Side-chain preferences of a nanobody against a haloarchaeal DICT domain

An arginine projects its long, positively charged side chain from a beta strand of the target, a DICT domain-containing protein from Haloplanus aerogenes. Around it lie histidines, acidic residues and a short hydrophobic stretch. The binder was a 125-residue nanobody, altered by a script in successive trials, each starting from the best design so far. All structures and binding effects described here were computed, and none is an experimental measurement.

Target sequence: MISRYIEQLAWQHESGRLRSSFQRLSRLDDERGTRDVYRTLGETDLNVHVYGVPDWLPPKTFPGVIHAGYHGEFRSSWFVVFHSEAADARTAALVAERVDTNEWEALWTFDDERVRAVNRYIERSL

Starting nanobody: QVQLVESGGGLVQTGGSLRLSCAASGRTDSIYYVGWFRQAPGKEREFVSSIYWRLGNTFYANSVKGRFTISRDNAKNTVYLQMNSLKAEDTAVYYCAALLSEDRSKRKPEYYNYWGQGTQVTVSS

Predicted complex (target, then binder):
């Protein structure tokens, strides 16, 4: 899975910023694989940011910043984005958007300028 | 530019409590994290706690979890460190610092851009 690859890339660097959407925040607890991944990422120096509809809220001990909302972007987009200022860091983004009922368009990139653009979009929209 | 002013240090007995304050001014909209660090004589500065400025999420070193609480008063641009159940090993100069990047570790002092002058905390038996 490209999304798990990006999470692993971030974990290997141990610093930088990881932004991940879940559509529903409860996926951080309901899925053992996801729960274990984000616990492990929280043991690093990464700045982890998670996004989703707040059908459940992580405990205060959650090792990341929680972004919660109900507007359409939380429901209609999916992303995993890693960026670091380190010269040797391999940055990456996976972004998917709903374009119709049951239809998604996705892209992924390792291009630093495109990853930066995705991060700017997330900062403005969520 | 960000300015940080600490207060609240002092002498306290083992098991006691103390609350440190860090008042932030200037371009505070540029802050992503405010952290507390401490330095004992002959040791390197070590991470104590940090708070994500905008949303208030908190992070702690293992040595202080359950005893220390970081919080923010948004109206005053002030960050607090409530220190309970103090131990002799908590004796140090405590510094607040501001991190203006989300791409850097919030636990490493070398990435923090602005620093207060420090306040002494001494825990005696």
């Amino acid at each position: 899975m490209i999304s798990r690859y990006i999470e692993q890339l971030a974990w290997q660097h141990e610093s930088g910023r990881l932004r991940s959407s879940f559509q529903r925040l409860s996926r951080l607890d309901d899925e053992r694989g996801t729960r274990d991944v984000y616990r492990t990422l929280g043991e690093t120096d990464l700045n982890v940011h998670v996004y989703g509809v707040p059908d459940w809220l992580p405990p205060k001990t959650f090792p990341g910043v929680i972004h919660a909302g109900y507007h359409g972007e939380f429901r209609s987009s999916w992303f995993v984005v890693f960026h670091s200022e380190a010269a040797d860091a391999r940055t990456a983004a996976l972004v998917a958007e709903r374009v119709d009922t049951n239809e998604w368009e996705a892209l992924w990139t390792f291009d630093d300028e495109r990853v930066r653009a995705v991060n700017r979009y997330i900062e403005r929209s969520l | 530019q960000v300015q940080l002013v600490e207060s609240g240090g002092g002498l306290v007995q083992t098991g006691g409590s103390l609350r440190l304050s860090c008042a932030a001014s200037g371009r505070t909209d540029s802050i992503y994290y405010v952290g507390w660090f401490r330095q004992a004589p002959g040791k390197e500065r070590e991470f104590v706690s940090s708070i994500y400025w905008r949303l208030g999420n908190t992070f702690y070193a293992n040595s202080v979890k359950g005893r220390f609480t970081i919080s923010r008063d948004n109206a005053k641009n002030t960050v607090y460190l409530q220190m309970n159940s103090l131990k002799a090993e908590d004796t140090a100069v405590y510094y607040c610092a501001a991190l203006l990047s989300e791409d850097r570790s919030k636990r490493k002092p070398e990435y923090y851009n602005y620093w207060g002058q420090g306040t002494q905390v001494t825990v005696s038996s």

Residues are numbered sequentially along each chain, without an antibody numbering scheme. The starting design could not be placed reliably on the target.

The first trial made the replacement D103->E in the nanobody's CDR3, where the aspartate had no assignable contacts. The variant was superior by the score and became the best design so far. E103 formed a salt bridge with target R17 and hydrogen bonded to H83 and the backbones of G16 and E85. The extra methylene probably brought the carboxylate within reach of R17 and H83, outweighing the like charge of nearby E85.

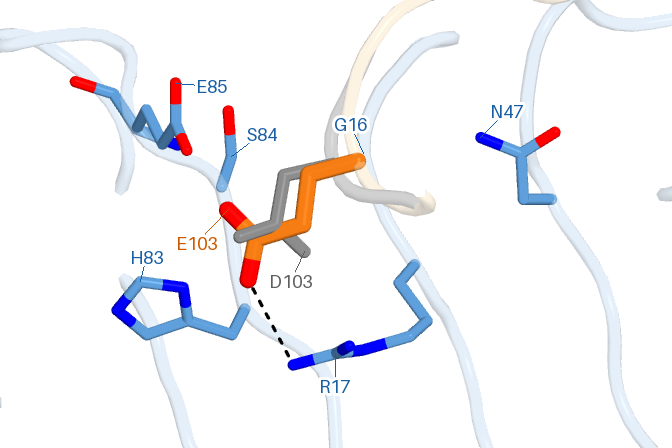
D103->E near target R17, H83 and E85, with the old side chain in gray, the new one in orange and target residues in blue. Only one of the repeated predictions is pictured each time, with dashes for its possible hydrogen bonds; only those that persist from model to model count as bonds in the text.

In CDR2, L55->R replaced a leucine that rested against target V65 and H67. The prediction put this variant behind, and leucine was retained. Arginine touched both residues and added a hydrogen bond to H67, but that bond may not have repaid the cost of placing a flexible, charged group on a partly hydrophobic surface.

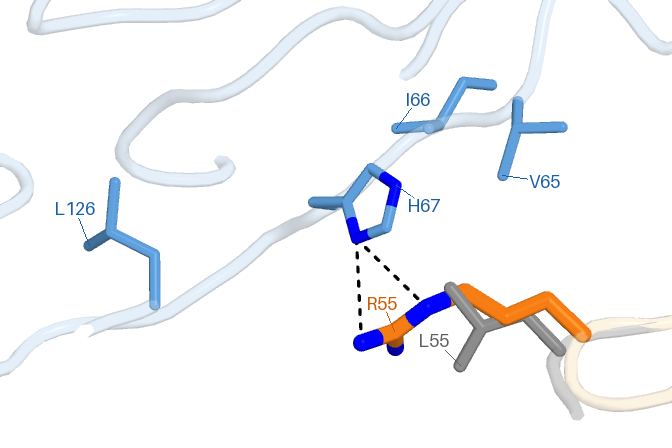
L55->R beside target V65, I66 and H67.

E102->D shortened a CDR3 glutamate that formed salt bridges with target R17 and R19, hydrogen bonded to H49 and, through its backbone, to N47, and lay near the like charge of E123. The variant came out far ahead in the prediction and was carried forward. Aspartate gave up R19 but kept the other bonds, packed against H49 and was no longer close to E123. Binder Y32 gained a hydrogen bond to target E123, while binder Y33 and E103 lost theirs to target N47 and G16, respectively. A closer fit and less repulsion seem to have mattered more than the bridge to R19.

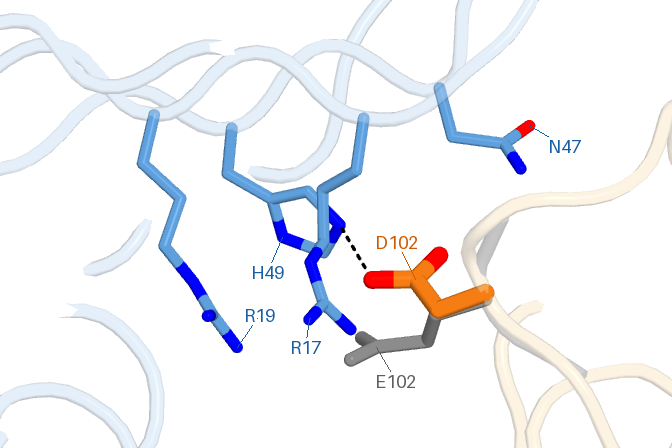
E102->D among target R17, R19, N47 and H49.

The next trial, R104->G, removed a binder side chain that paired with target E85, at a position whose backbone bonded to N47. This design was inferior by the score and was set aside. Glycine kept the N47 bond and added a backbone bond to target G16, and neighbouring binder residues picked up contacts, although F59 left target G64. The lost salt bridge and a more flexible loop are plausible causes.

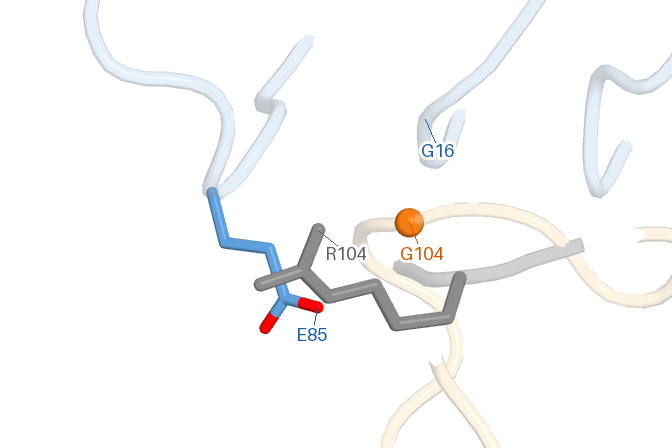
R104->G with target G16 and E85.

With L55->F, an aromatic ring took the place of the binder leucine lying on target V65 and H67. The variant fell far behind in the prediction. Phenylalanine touched only H67, and binder Y32 lost its hydrogen bond to target E123. Hydrophobicity alone was evidently insufficient, perhaps because a flat ring could not follow the surface as branched leucine did.

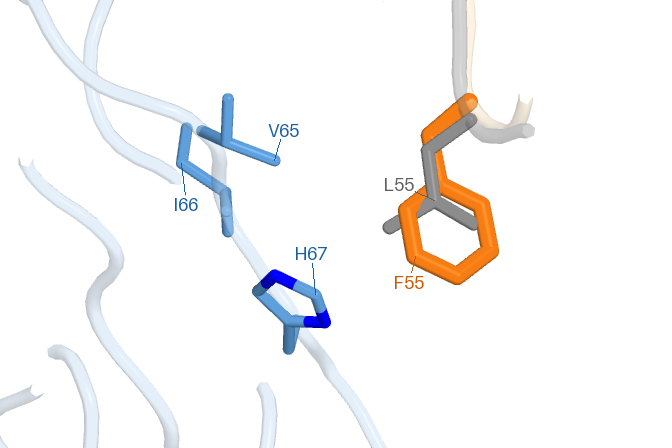
L55->F next to target V65, I66 and H67.

Y52->R/E103->S altered CDR2 and CDR3 together. Binder Y52 had packed against target H49 and V65, while E103 had engaged R17, H83 and E85. By the score the result was far inferior, and the nanobody no longer had a dependable pose. Loss of either the aromatic packing or the salt bridge could have been responsible, and the trial did not separate them.

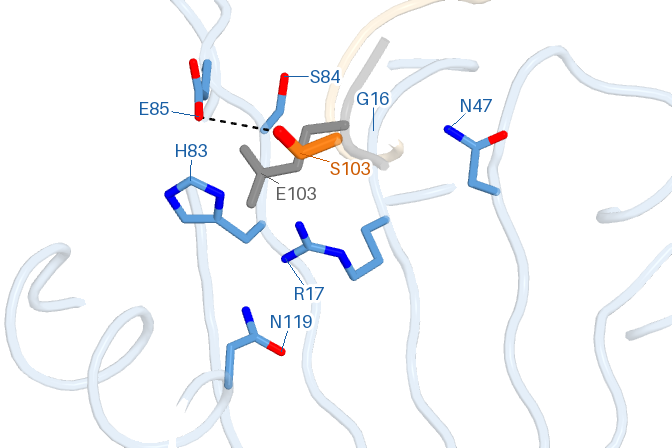
The E103->S replacement with target residues including R17, H83 and E85.

D102->E/K108->E lengthened the binder aspartate lying against target R17 and H49 and reversed the charge of a lysine paired with target D45. The pair came out far behind in the prediction. E102 regained R19 but again approached E123, which lost its bond from binder Y32, and E108 faced the like charge of D45. Since the first replacement undid an earlier large gain, it may account for much of the decline, leaving the cost of the second uncertain.

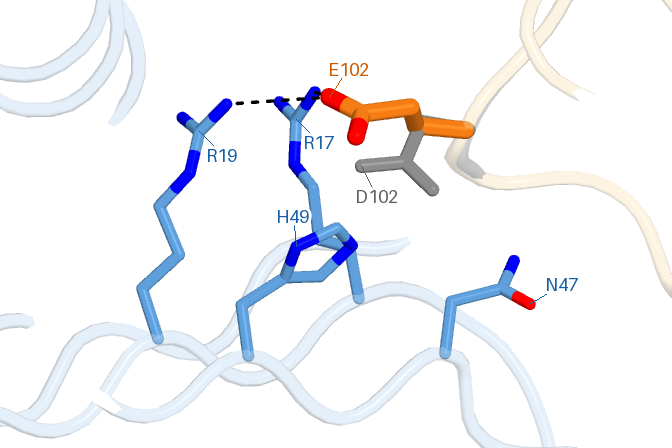
D102->E with target R17, R19, N47 and H49.

N57->R/F59->W enlarged two CDR2 residues, an asparagine touching target V65 and a phenylalanine touching G64. This variant was superior by the score and became the best design so far, with both replacements kept. R57 lay along target P63, G64 and V65 and hydrogen bonded to the backbones of F62 and G64. W59 packed against V65 and bonded to the backbone of P63, and binder Y33 recovered its bond to target N47. Both new side chains can donate hydrogen bonds to exposed carbonyls, which probably suited this loop, although neither can be credited separately.

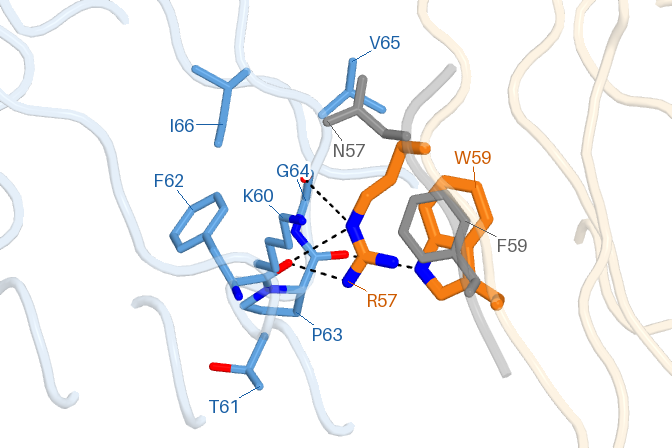
N57->R/F59->W along the target segment from K60 to I66.

In Y33->F/R54->T, the binder gave up the hydroxyl of a CDR1 tyrosine that packed against and bonded to target N47, along with a CDR2 arginine bonded to H67. The variant came out behind in the prediction. F33 still touched N47 without the hydrogen bond, and T54 made no persistent contact. Binder R57 and W59 gained contacts with the target loop, but Y32 no longer packed against target E123. Either missing hydrogen bond might explain the decline.

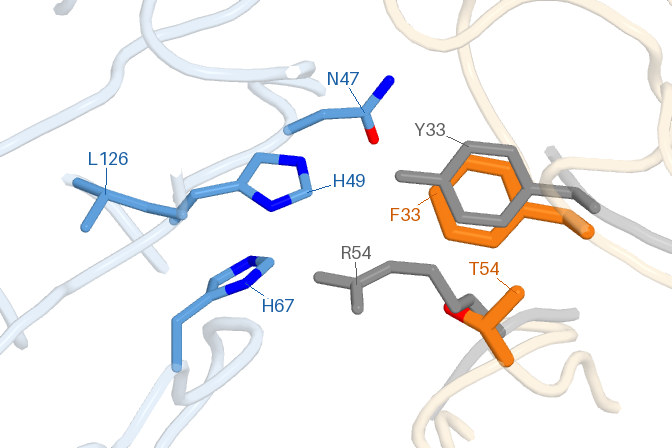
Y33->F/R54->T with target N47, H49 and H67.

Y52->P put proline in place of the binder tyrosine resting on target H49 and V65. It proved far inferior by the score, and no reliable binding geometry remained. Proline lacks the broad face that covered those residues, and it may also have distorted the CDR2 backbone.

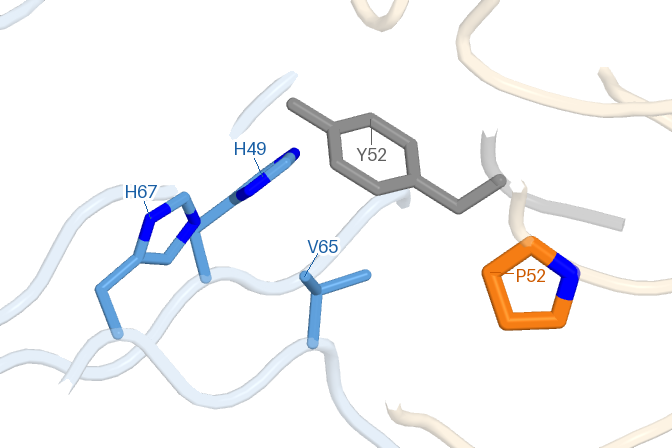
Y52->P near target H49, V65 and H67.

The conservative replacement K106->R concerned a CDR3 lysine hydrogen bonded to target N47. The two designs were about level in the prediction, and lysine stayed. Arginine preserved that bond and added one to the backbone of target L46, to no evident benefit. Either long, basic donor appeared adequate here.

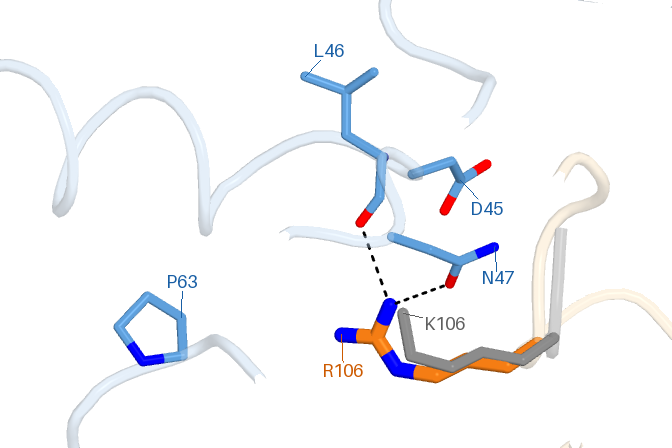
K106->R with target D45, L46 and N47.

L55->D introduced a short acid where the binder leucine packed against target V65 and H67. The score judged it far inferior. Aspartate only grazed V65 and I66, binder Y32 lost contact with target E123, and binder R57 shifted its bonding along the target loop. Taken with the arginine and phenylalanine variants, this suggested that the position needed both the shape and the nonpolar character of leucine.

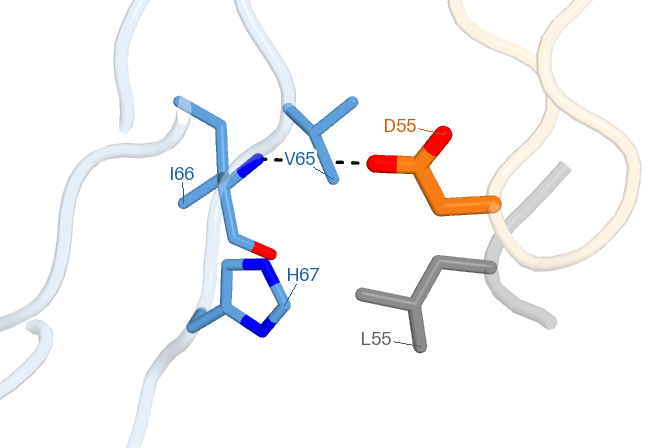
L55->D beside target V65, I66 and H67.

Y52->S exchanged the binder ring on target H49 and V65 for a small side chain that still carried a hydroxyl. The variant finished far behind in the prediction and could not be docked with confidence. Because serine imposes none of proline's backbone restrictions, the missing ring was the simplest explanation common to both results.

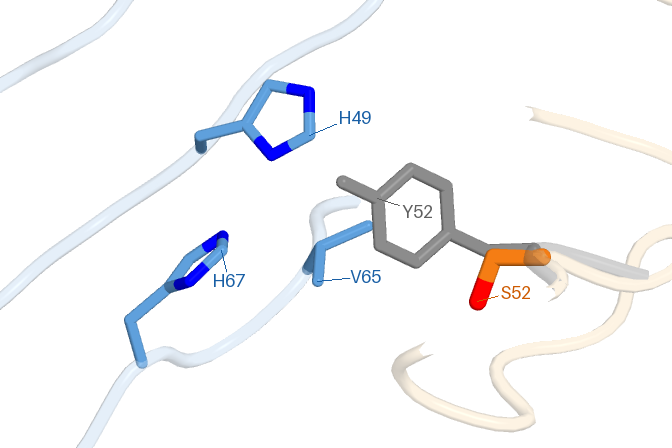
Y52->S, laid onto the earlier design's pose, with target H49, V65 and H67.

In CDR1, Y33->M substituted a flexible, nonpolar chain for the tyrosine that touched and hydrogen bonded to target N47. The resulting design was far inferior by the score and had no trustworthy pose. The earlier variant containing phenylalanine here had retained one, so the ring probably mattered apart from its hydroxyl, whether by packing on N47 or by supporting neighbouring loops.

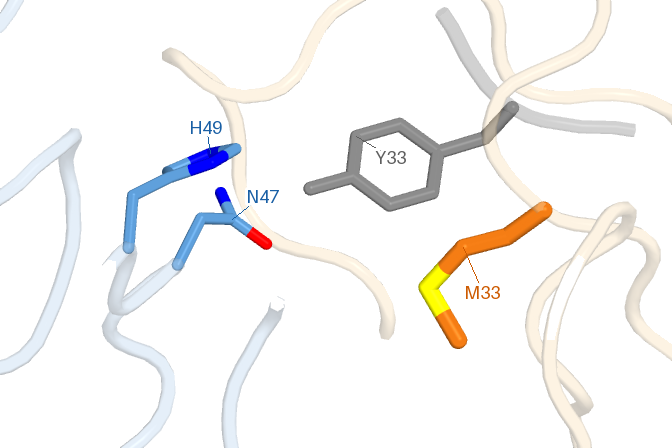
Y33->M near target N47 and H49.

Y52->M/W59->A removed two aromatic residues from CDR2, the tyrosine on target H49 and V65 and the tryptophan that touched V65 and bonded to the P63 backbone. The prediction placed this variant far behind, with no well-defined complex. That agreed with every other loss of binder Y52, so the separate contribution of W59 could not be judged.

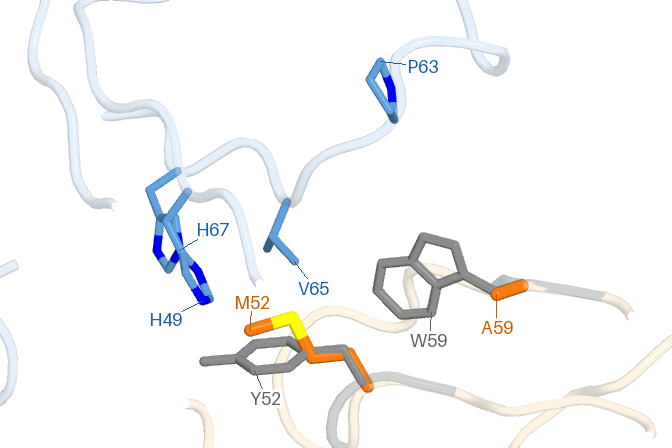
Y52->M/W59->A, laid onto the earlier design's pose, with target H49, P63, V65 and H67.

R57->H replaced the binder arginine that lay along target P63 to V65 and bonded to the backbones of F62 and G64. By the score there was essentially no change, and arginine was kept. Histidine instead packed against target V65 and I66 and bonded to the I66 backbone. This stretch apparently offered more than one way to combine packing with a backbone hydrogen bond.

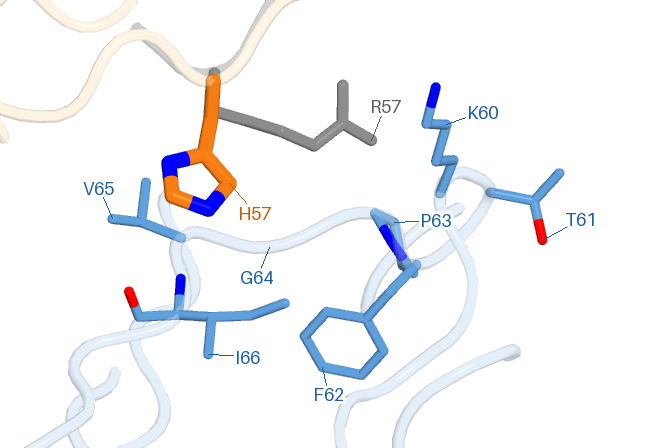
R57->H along the target segment from K60 to I66.

D102->Y/S105->N changed the binder aspartate engaged with target R17, N47 and H49, together with a serine that touched and hydrogen bonded to D45. The variant came out far behind in the prediction, and its placement on the target became uncertain. A bulky, neutral tyrosine would forfeit the salt bridge and might crowd a position that had preferred the shorter acid, though the asparagine may also have contributed.

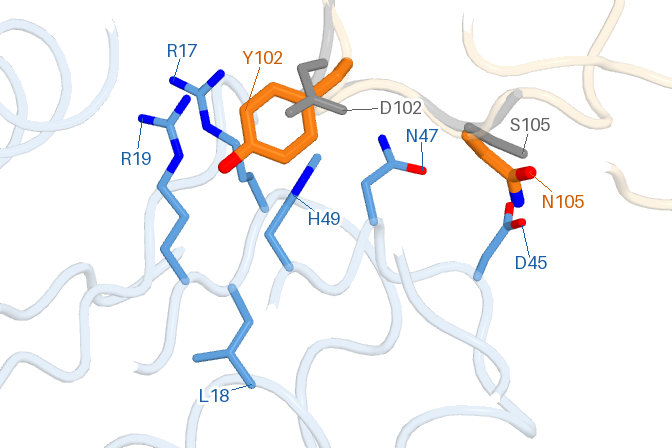
D102->Y/S105->N, laid onto the earlier design's pose, with target residues including R17, D45, N47 and H49.

The best design overall carried N57->R/F59->W/E102->D/D103->E. It was far superior to the start by the score, and its interface was predicted with confidence.

Final nanobody: QVQLVESGGGLVQTGGSLRLSCAASGRTDSIYYVGWFRQAPGKEREFVSSIYWRLGRTWYANSVKGRFTISRDNAKNTVYLQMNSLKAEDTAVYYCAALLSDERSKRKPEYYNYWGQGTQVTVSS

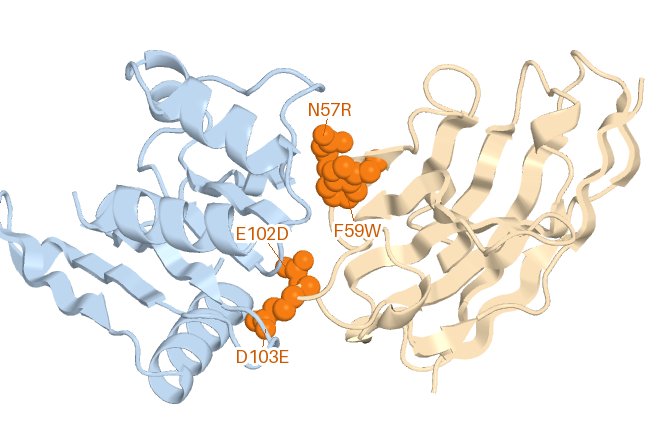
The final complex, with the target in pale blue, the binder in pale orange and side chains that differ from the start as orange spheres.

At target R17, the predictions favored two adjacent acids of particular lengths: aspartate at binder position 102, fitted against target H49, and glutamate at 103, reaching H83. Around them they favored arginine at 104 opposite target E85 and accepted lysine or arginine at 106 beside N47. Binder S101, S105 and Y32 supplied hydrogen bonds to target E85, D45 and E123, respectively, but were never varied alone.

Across target N47, H49, V65 and H67, the predictions favored tyrosines at binder positions 33 and 52 and leucine at 55, with R54 bonding to H67. Along the target segment from F62 to I66, they favored side chains that both pack and bond to the backbone, namely arginine or histidine at 57 accompanied by tryptophan at 59. They disfavored removing the rings at 33 or 52, placing a charged or aromatic residue at 55, stripping the side chain from 104 and lengthening the acid at 102. An added hydrogen bond or salt bridge did not by itself ensure better predicted binding, which seemed to depend as much on how well the side chain fitted its place.